Side-chain swaps in a nanobody directed at a polyketide synthase dehydratase domain

The target was a bacterial polyketide synthase dehydratase domain-containing protein, possibly a single domain of it: MLFHGPRFHAIHSIEGASAEGIRATLTGARELGWPGEAQRTDPAIVDGALQLALLWTRERLGQASLLMAIAAFDWQASGPVEGPVRAVVQGREADSAHAVCDVWLEDARGAIVGALRGVETIVRPAEVRAPHLVETGPAS

The starting nanobody (VHH), numbered sequentially along its chain, was: EVQLVESGGGLVQAGGSLRLFCAASGFKYNTNAMAWLRQAPGKRREWVALITIIGMTDYADSVKDRFTISRDNAKNTVSLQMNSLKPEDTAIYFCARHISFRDYLWGQGTQVTVSS

A model of the two together, with the target as the first chain:
């Protein structure tokens, strides 16, 4: 299950999906009627983009996945976005337990809304293993 | 500079409850998953609970249904509610930030001791 409850319908439509990625249309927070707090981003667009990354990972790996990180988050708009946003998930790598993709976002005029780059997901293991931890420790 | 500071540890009787807190600073809080790990004497550090950047949670089998991880993005904190504690839960508990696949940054830890 990749979608939240009834208030999270940011994915309007999916125009294509494959092993290489997803093309979709997202709906922003204002059009969905989300509460109007001051925002530096559009939280519905960001959530929809992350849900698309999880959808791609699930189809690519065949299992439910956990969203672990965004390596770089670029937001070009000055807050919530008006009108539809075109989203493109571009797969970068995948193996049996782990996947990375980018999500590119444009408004209806083709202007860049933002990008989520290096979106990392992992598959829930069928059995628990101790993770390989690299100790970076407290700052020294 | 990234800092993770755990608190809330202590001594508790078996069957009791304890809530751990992690104050995080020095990074964009909601771009990385956060976790709790623990290390008991003579054992390897093990994964306990995980919360993703969108609030999905996952737990080690040994703590499932007894522990609850949560995060407060406004306060930049992560907590671990621990119920029905057992002596086997005795460990140093670490708050951790996911860095990359299989890599975590963690704090100094907080001791939890569960007596019989």
């Amino acid at each position: 299950m990749l979608f939240h409850g009834p208030r999270f319908h940011a994915i309007h439509s999916i125009e294509g999906a494959s092993a290489e990625g997803i093309r979709a249309t997202l709906t922003g927070a204002r059009e969905l009627g989300w509460p109007g707090e001051a925002q530096r981003t559009d939280p519905a667009i960001v959530d929809g983009a992350l849900q698309l990354a999880l959808l791609w990972t699930r189809e690519r790996l065949g299992q439910a996945s956990l969203l672990m990180a965004i390596a770089a988050f670029d937001w070009q708009a000055s807050g919530p976005v008006e009108g539809p946003v075109r989203a493109v998930v571009q797969g970068r790598e995948a193996d049996s337990a782990h996947a990375v993709c980018d999500v590119w976002l444009e408004d209806a005029r083709g202007a860049i809304v933002g990008a989520l780059r290096g979106v990392e997901t992992i598959v829930r293991p069928a059995e628990v293993r101790a993770p390989h931890l690299v100790e970076t420790g407290p700052a020294s | 500079e990234v800092q993770l500071v755990e608190s809330g540890g202590g001594l508790v009787q078996a069957g009791g409850s304890l809530r751990l807190f992690c104050a995080a600073s020095g990074f964009k809080y909601n771009t990385n998953a956060m976790a709790w790990l623990r290390q008991a004497p003579g054992k390897r550090r093990e994964w306990v609970a995980l919360i993703t950047i969108i609030g999905m949670t996952d737990y080690a089998d040994s703590v499932k249904d007894r522990f609850t991880i949560s995060r407060d993005n406004a306060k930049n904190t992560v907590s671990l509610q621990m119920n029905s504690l057992k002596p086997e839960d005795t460990a140093i508990y670490f708050c951790a930030r996911h860095i990359s696949f299989r890599d975590y940054l963690w704090g100094q830890g907080t001791q939890v001791t569960v007596s019989s």

All structures and outcomes were computed, and none was checked by experiment.

(1) The first design, p.Asp103Asn + p.Tyr104Phe, decreased predicted affinity. In the starting binder's CDR3, Asp103 had grazed target His132 and Val134, and Tyr104 had rested on target Leu133. The swaps removed a charge and a hydroxyl, but the variant could not be placed reliably, so the cause was unclear. The starting design remained the current lead.

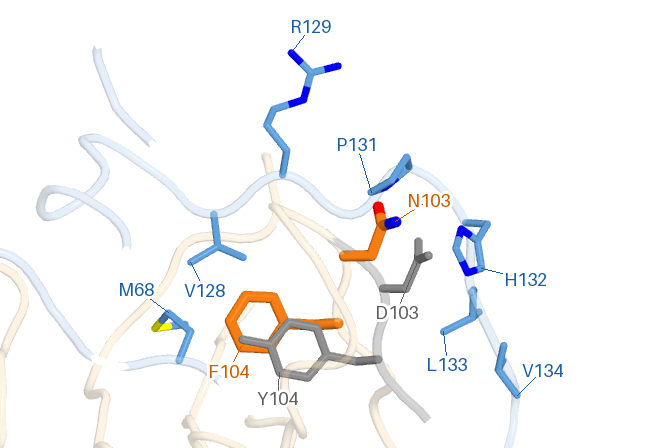
Binder p.Asp103Asn + p.Tyr104Phe near target His132, Leu133 and Val134, with old side chains gray, new ones orange and target residues blue. The close-ups each come from a single predicted structure, whose polar contacts are dashed; the text goes by what most predictions agree on, which may be fewer bonds.

(2) With p.Ser100Arg + p.Asp103Pro, the binder was far less likely to bind, by the model. Both CDR3 residues had made only marginal contact, Ser100 with target Glu120 and Asp103 with target His132 and Val134. Arginine adds bulk and proline restricts the backbone, so either might have disturbed the loop, but no dependable pose emerged. Neither was kept.

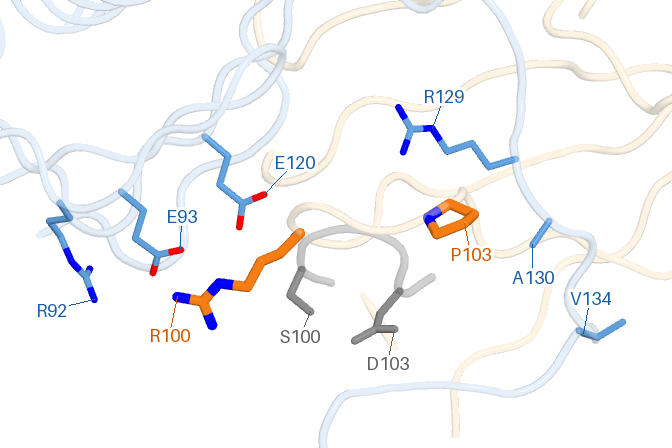
Binder p.Ser100Arg + p.Asp103Pro with target Glu120, Arg129 and Val134.

(3) Predicted affinity fell sharply for p.Ala33Tyr + p.Ile54Leu. Binder Ala33 in CDR1 had lain against target Met68, their backbones hydrogen-bonded, while Ile54 in CDR2 had met target Leu50 and Leu67. The new pose was uncertain. Such close backbone pairing may leave little room for tyrosine, although the swaps were not separated. Both were dropped.

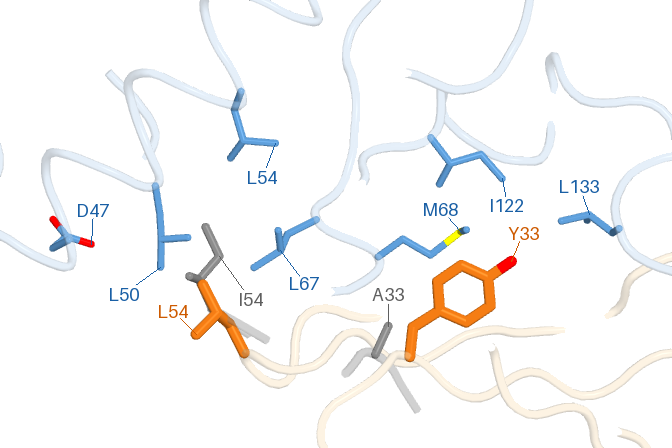
Binder p.Ala33Tyr + p.Ile54Leu with target Leu50, Leu67 and Met68.

(4) The pair p.His98Tyr + p.Asp103Ile increased predicted affinity. In CDR3, binder Tyr98 preserved the histidine's contact with target Met68 and hydrogen bond to target Glu120, and also reached target Ala69. Binder Ile103 only brushed target His132. A larger ring that could still hydrogen-bond plausibly suited this mixed surface, though losing the aspartate's charge may also have mattered. This design became the current lead.

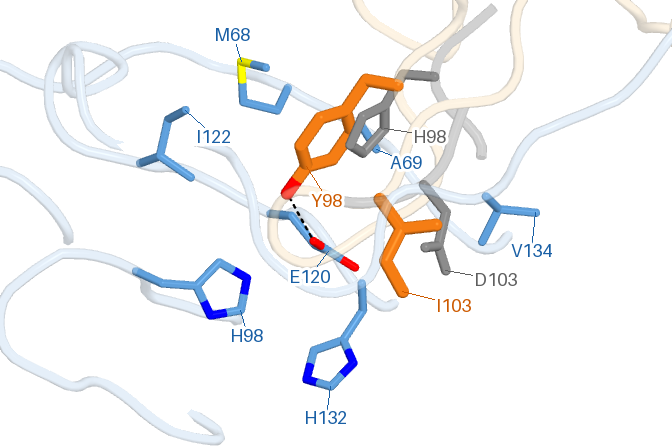
Binder p.His98Tyr + p.Asp103Ile with target Met68, Ala69, Glu120 and His132.

(5) The model rated p.Ile53Leu + p.Phe101Asp much less likely to bind than the current lead. Binder Ile53 had paired its backbone with target Leu67 and nestled against Leu67, Ala69 and Ile70. Binder Phe101 had contacted target His98 and hydrogen-bonded through its backbone to target Glu120. No trustworthy pose was obtained, but replacing a ring with a negative charge near a glutamate seemed the likelier problem. The current lead stood.

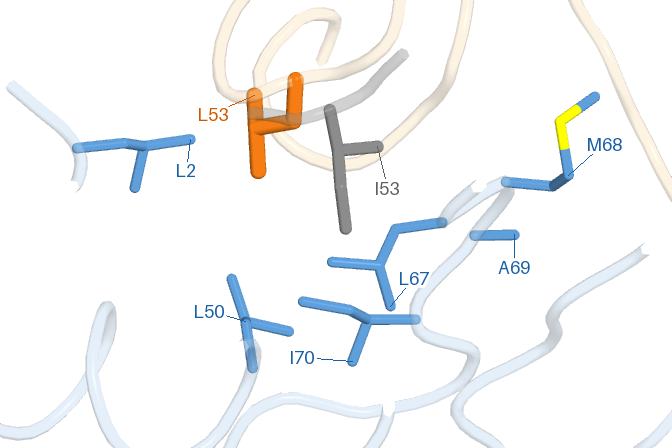
Binder p.Ile53Leu, laid onto the earlier pose, with target Leu67, Ala69 and Ile70.

(6) A large decrease in predicted affinity followed p.Thr31Ser + p.Thr52Ile. Binder Thr31 in CDR1 had shared a backbone hydrogen bond with target Ile70, and Thr52 in CDR2 had leaned on target Leu66. The variant had no reliable placement, and these contacts did not explain so large a loss from modest changes. Both swaps were discarded.

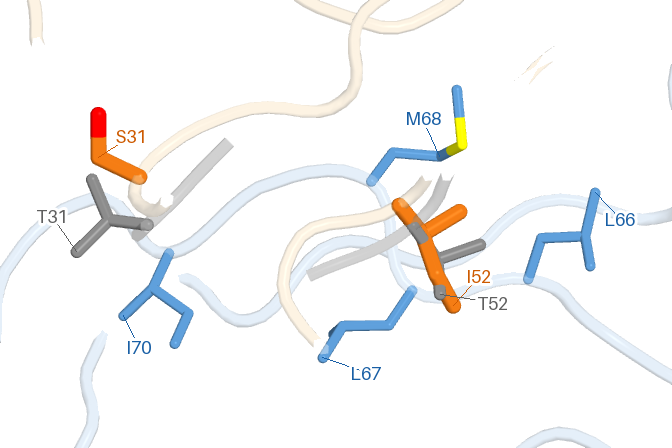
Binder p.Thr31Ser + p.Thr52Ile with target Leu66 and Ile70.

(7) For p.Tyr98Leu + p.Phe101His, predicted affinity decreased steeply. Binder Tyr98 had covered target Met68 and Ala69, Phe101 had met target His98, and both had hydrogen-bonded to target Glu120. Leucine lacks a hydroxyl, and histidine is smaller and more polar than phenylalanine, so CDR3 may have lost its hold, though the pose was too uncertain to tell. Neither swap was retained.

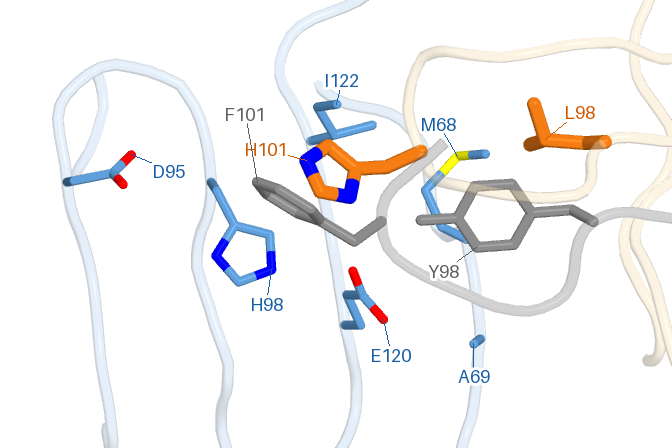
Binder p.Tyr98Leu + p.Phe101His with target Met68, His98 and Glu120.

(8) Combining p.Thr52Phe + p.Ile53Leu + p.Ile54Leu + p.Ile99Leu made binding more likely, by the model. Binder Phe52 spanned target Leu66 and Met68, where threonine had reached only Leu66. Binder Leu53 and Leu54 kept their predecessors' contacts, and Leu99 skimmed target Ala69. As the pose shifted, binder Tyr29 gained target Phe73, and Trp47 moved from target Pro125 to Arg129. Broader hydrophobic coverage may have helped, but no swap was isolated. All were carried into the new current lead, suggesting that the leucines at 53 and 54 were not the main problem in designs 5 and 3.

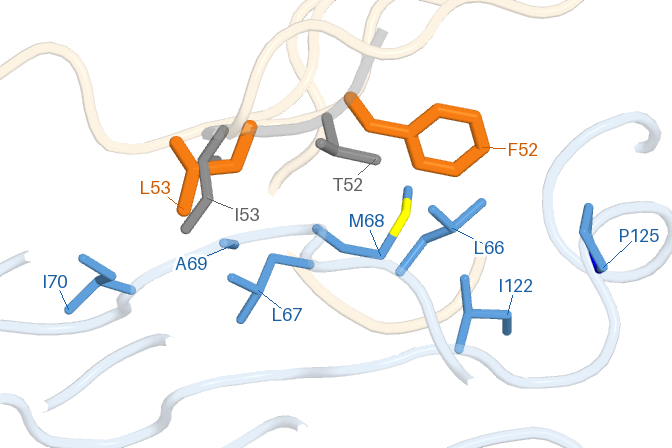
Binder p.Thr52Phe + p.Ile53Leu with target Leu66, Leu67, Met68 and Ile70.

(9) Predicted affinity rose with p.Asn32Phe + p.Tyr104Asp. Binder Phe32 settled against target Ala69, which asparagine had only grazed. Binder Asp104 made no lasting contact, giving up the tyrosine's hydrogen bond to the target Val128 backbone and its contact with Pro131. In the shifted pose, binder Phe52 reached target Pro125 and Leu37 reached target Val134, while Tyr98 let go of target Ala69 and Glu120. The added nonpolar contacts may have outweighed these losses. Both swaps entered the current lead.

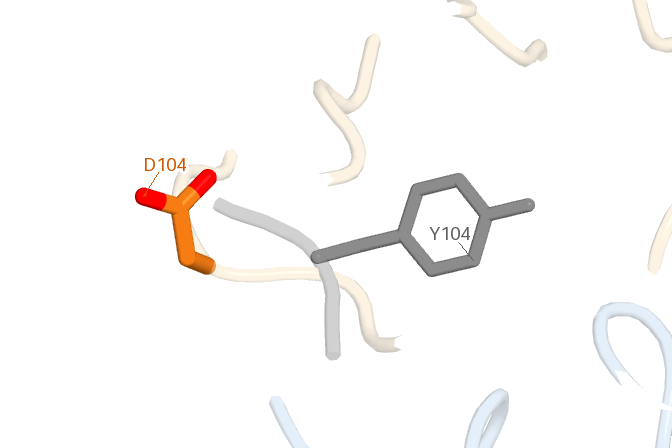
Binder p.Tyr104Asp, with the old binder laid onto the new pose and no target residue close enough to draw.

(10) The design p.Thr31Gln + p.Met56Gln was more likely to bind, by the model. Binder Gln31 retained the backbone pairing and packing with target Ile70 and added a hydrogen bond to that residue's backbone. Gln56 in CDR2 lay on target Leu66, as methionine had. Glutamine's longer polar side chain at 31 offered a plausible, though unisolated, explanation. This design took over as the current lead.

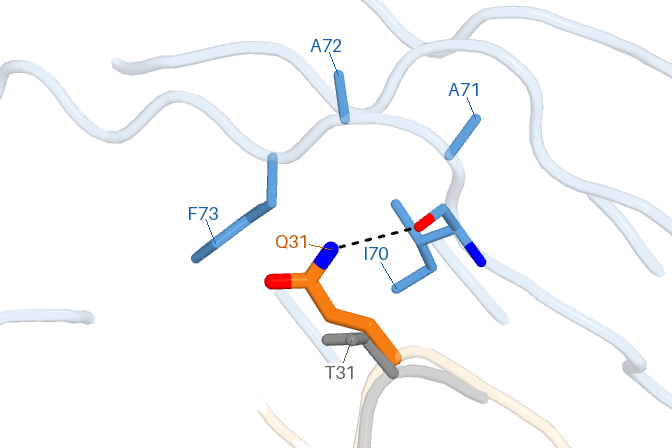
Binder p.Thr31Gln with target Ile70, Ala71, Ala72 and Phe73.

(11) Introducing p.Phe52Trp + p.Leu99Phe lowered predicted affinity. Binder Trp52 still covered target Leu66 and Met68 but exchanged Pro125 for Ile122, and Phe99 touched target Glu120 as well as Ala71. Binder Arg44 lost its salt bridge to target Glu135, Asp58 switched from target Arg129 to Arg124, and Tyr98 lost a hydrogen bond to the target Val128 backbone. The larger rings may have displaced these polar pairings. The current lead was unchanged.

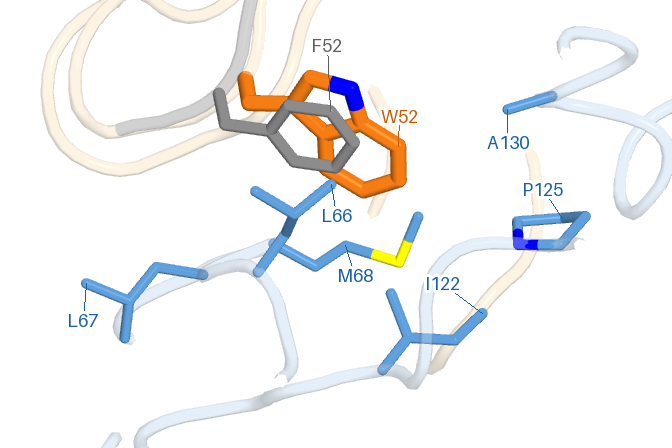
Binder p.Phe52Trp with target Leu66, Met68, Ile122 and Pro125.

(12) Binding became far less likely, by the model, with p.Phe52Trp + p.Leu54Pro + p.Ser100Asp + p.Phe101Tyr. The binder adopted a different pose, in which Trp52 left target Met68 and Pro54 left target Leu67. Binder Asp100 lost the serine's backbone hydrogen bond to target Glu120, perhaps through charge repulsion. Binder Phe101 had sat among target Met68, His98, Val100 and Glu120 to Ile122, whereas Tyr101 lay by target Asp47, Leu50, Gln51, Leu54 and Leu67. These new contacts apparently did not compensate, and nothing was kept.

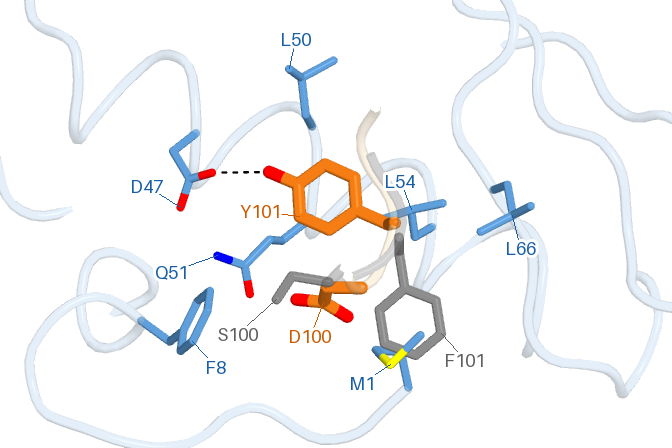
Binder p.Ser100Asp + p.Phe101Tyr, with the old binder laid onto the new pose, near target Asp47, Leu50, Gln51 and Leu54.

(13) The swaps p.Phe52Tyr + p.Leu53Tyr greatly decreased predicted affinity. Binder Tyr52 lost target Pro125, and Tyr53 lost target Ala69 while keeping its backbone pairing with Leu67. The pose shifted, breaking the binder Arg44 salt bridge and the added hydrogen bond from binder Gln31 to target Ile70. Bulkier, hydroxyl-bearing side chains may have fitted this nonpolar strand poorly. The current lead was retained.

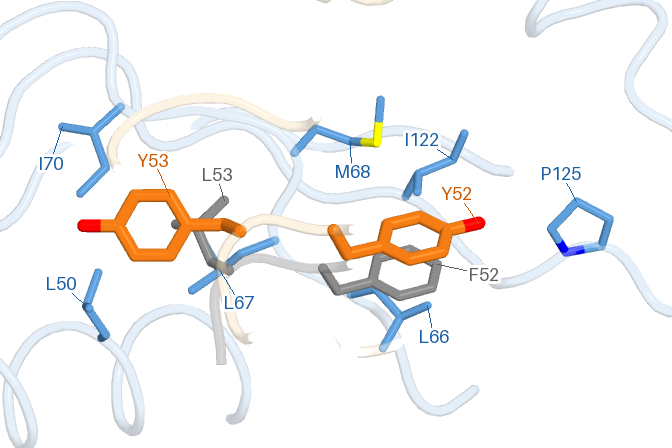
Binder p.Phe52Tyr + p.Leu53Tyr with target Leu66, Leu67, Ile70 and Pro125.

(14) The model judged p.Leu53Ile + p.Asp58Trp + p.Tyr98Leu + p.Leu99Ile less likely to bind. Both binder isoleucines kept their contacts and slightly extended them. However, binder Trp58 merely rested on target Arg129 where aspartate had formed a salt bridge, and Leu98 held target Met68 but lost Val128. In the shifted pose, binder Phe32, Leu37 and Trp47 also lost contacts. The missing polar interactions were a reasonable suspect, and the swaps were set aside.

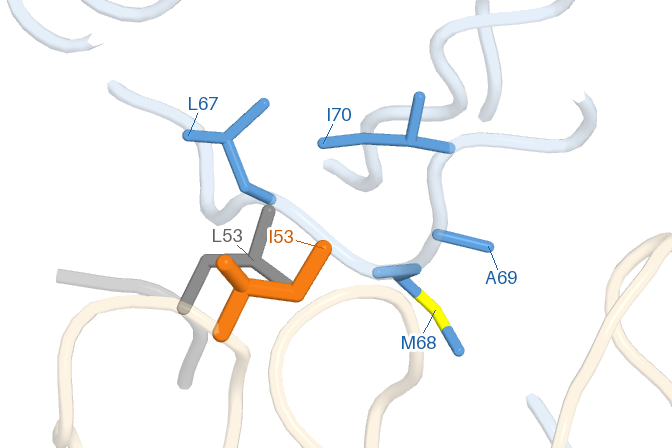
Binder p.Leu53Ile with target Leu67, Met68, Ala69 and Ile70.

(15) Predicted affinity dropped markedly with p.Leu53Gly + p.Ser100Val. Neither new residue held a stable contact, so the binder lost its packing and backbone pairing at target Leu67 and its Ser100 hydrogen bond to target Glu120. The pose shifted, and the binder Arg44 salt bridge broke. Glycine probably removed hydrophobic support and loosened CDR2, although valine may have contributed. Neither was adopted.

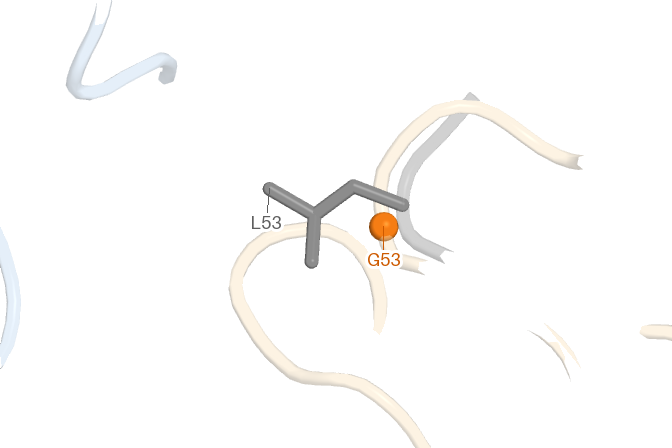
Binder p.Leu53Gly, with the old binder laid onto the new pose and no target residue close enough to draw.

Design 10, which accumulated the swaps of designs 4, 8, 9 and 10, was the best overall, with a confidently modelled interface and far higher predicted affinity than the start: EVQLVESGGGLVQAGGSLRLFCAASGFKYNQFAMAWLRQAPGKRREWVALIFLLGQTDYADSVKDRFTISRDNAKNTVSLQMNSLKPEDTAIYFCARYLSFRIDLWGQGTQVTVSS

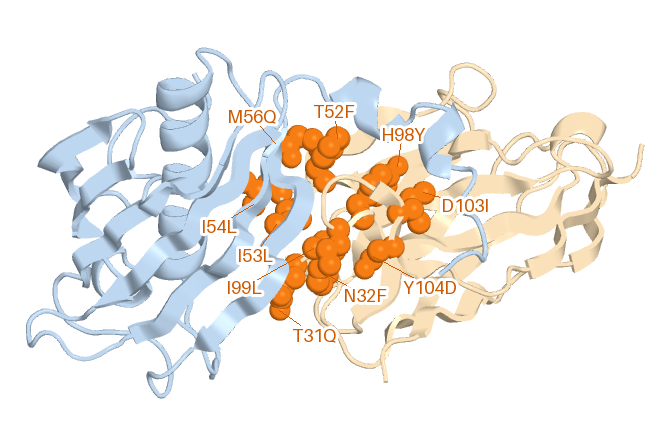
The final complex, with the target pale blue, the binder pale orange and side chains differing from the start as orange spheres.

The predictions favored a binder that followed the target strand from Leu66 to Ala71, pairing backbones through binder positions 31, 33 and 53. Around this strand they favored glutamine at binder 31, phenylalanine at 32 and 52, a small residue at 33 and aliphatic side chains at 53 and 54. In CDR3, the preferred arrangement had Tyr98 bridging target Met68 and Val128, Ser100 bonded through its backbone to target Glu120, and Phe101 seated near target His98 and Ile122. Salt bridges from binder Arg44 to target Glu135 and from binder Asp58 to target Arg129 completed the interface. The predictions disfavored designs with rings larger than phenylalanine at binder 52, tyrosine at 33, glycine or tyrosine at 53, leucine at 98, or replacements for Ser100 or Phe101. Because swaps were always made together, each of these preferences remained an inference.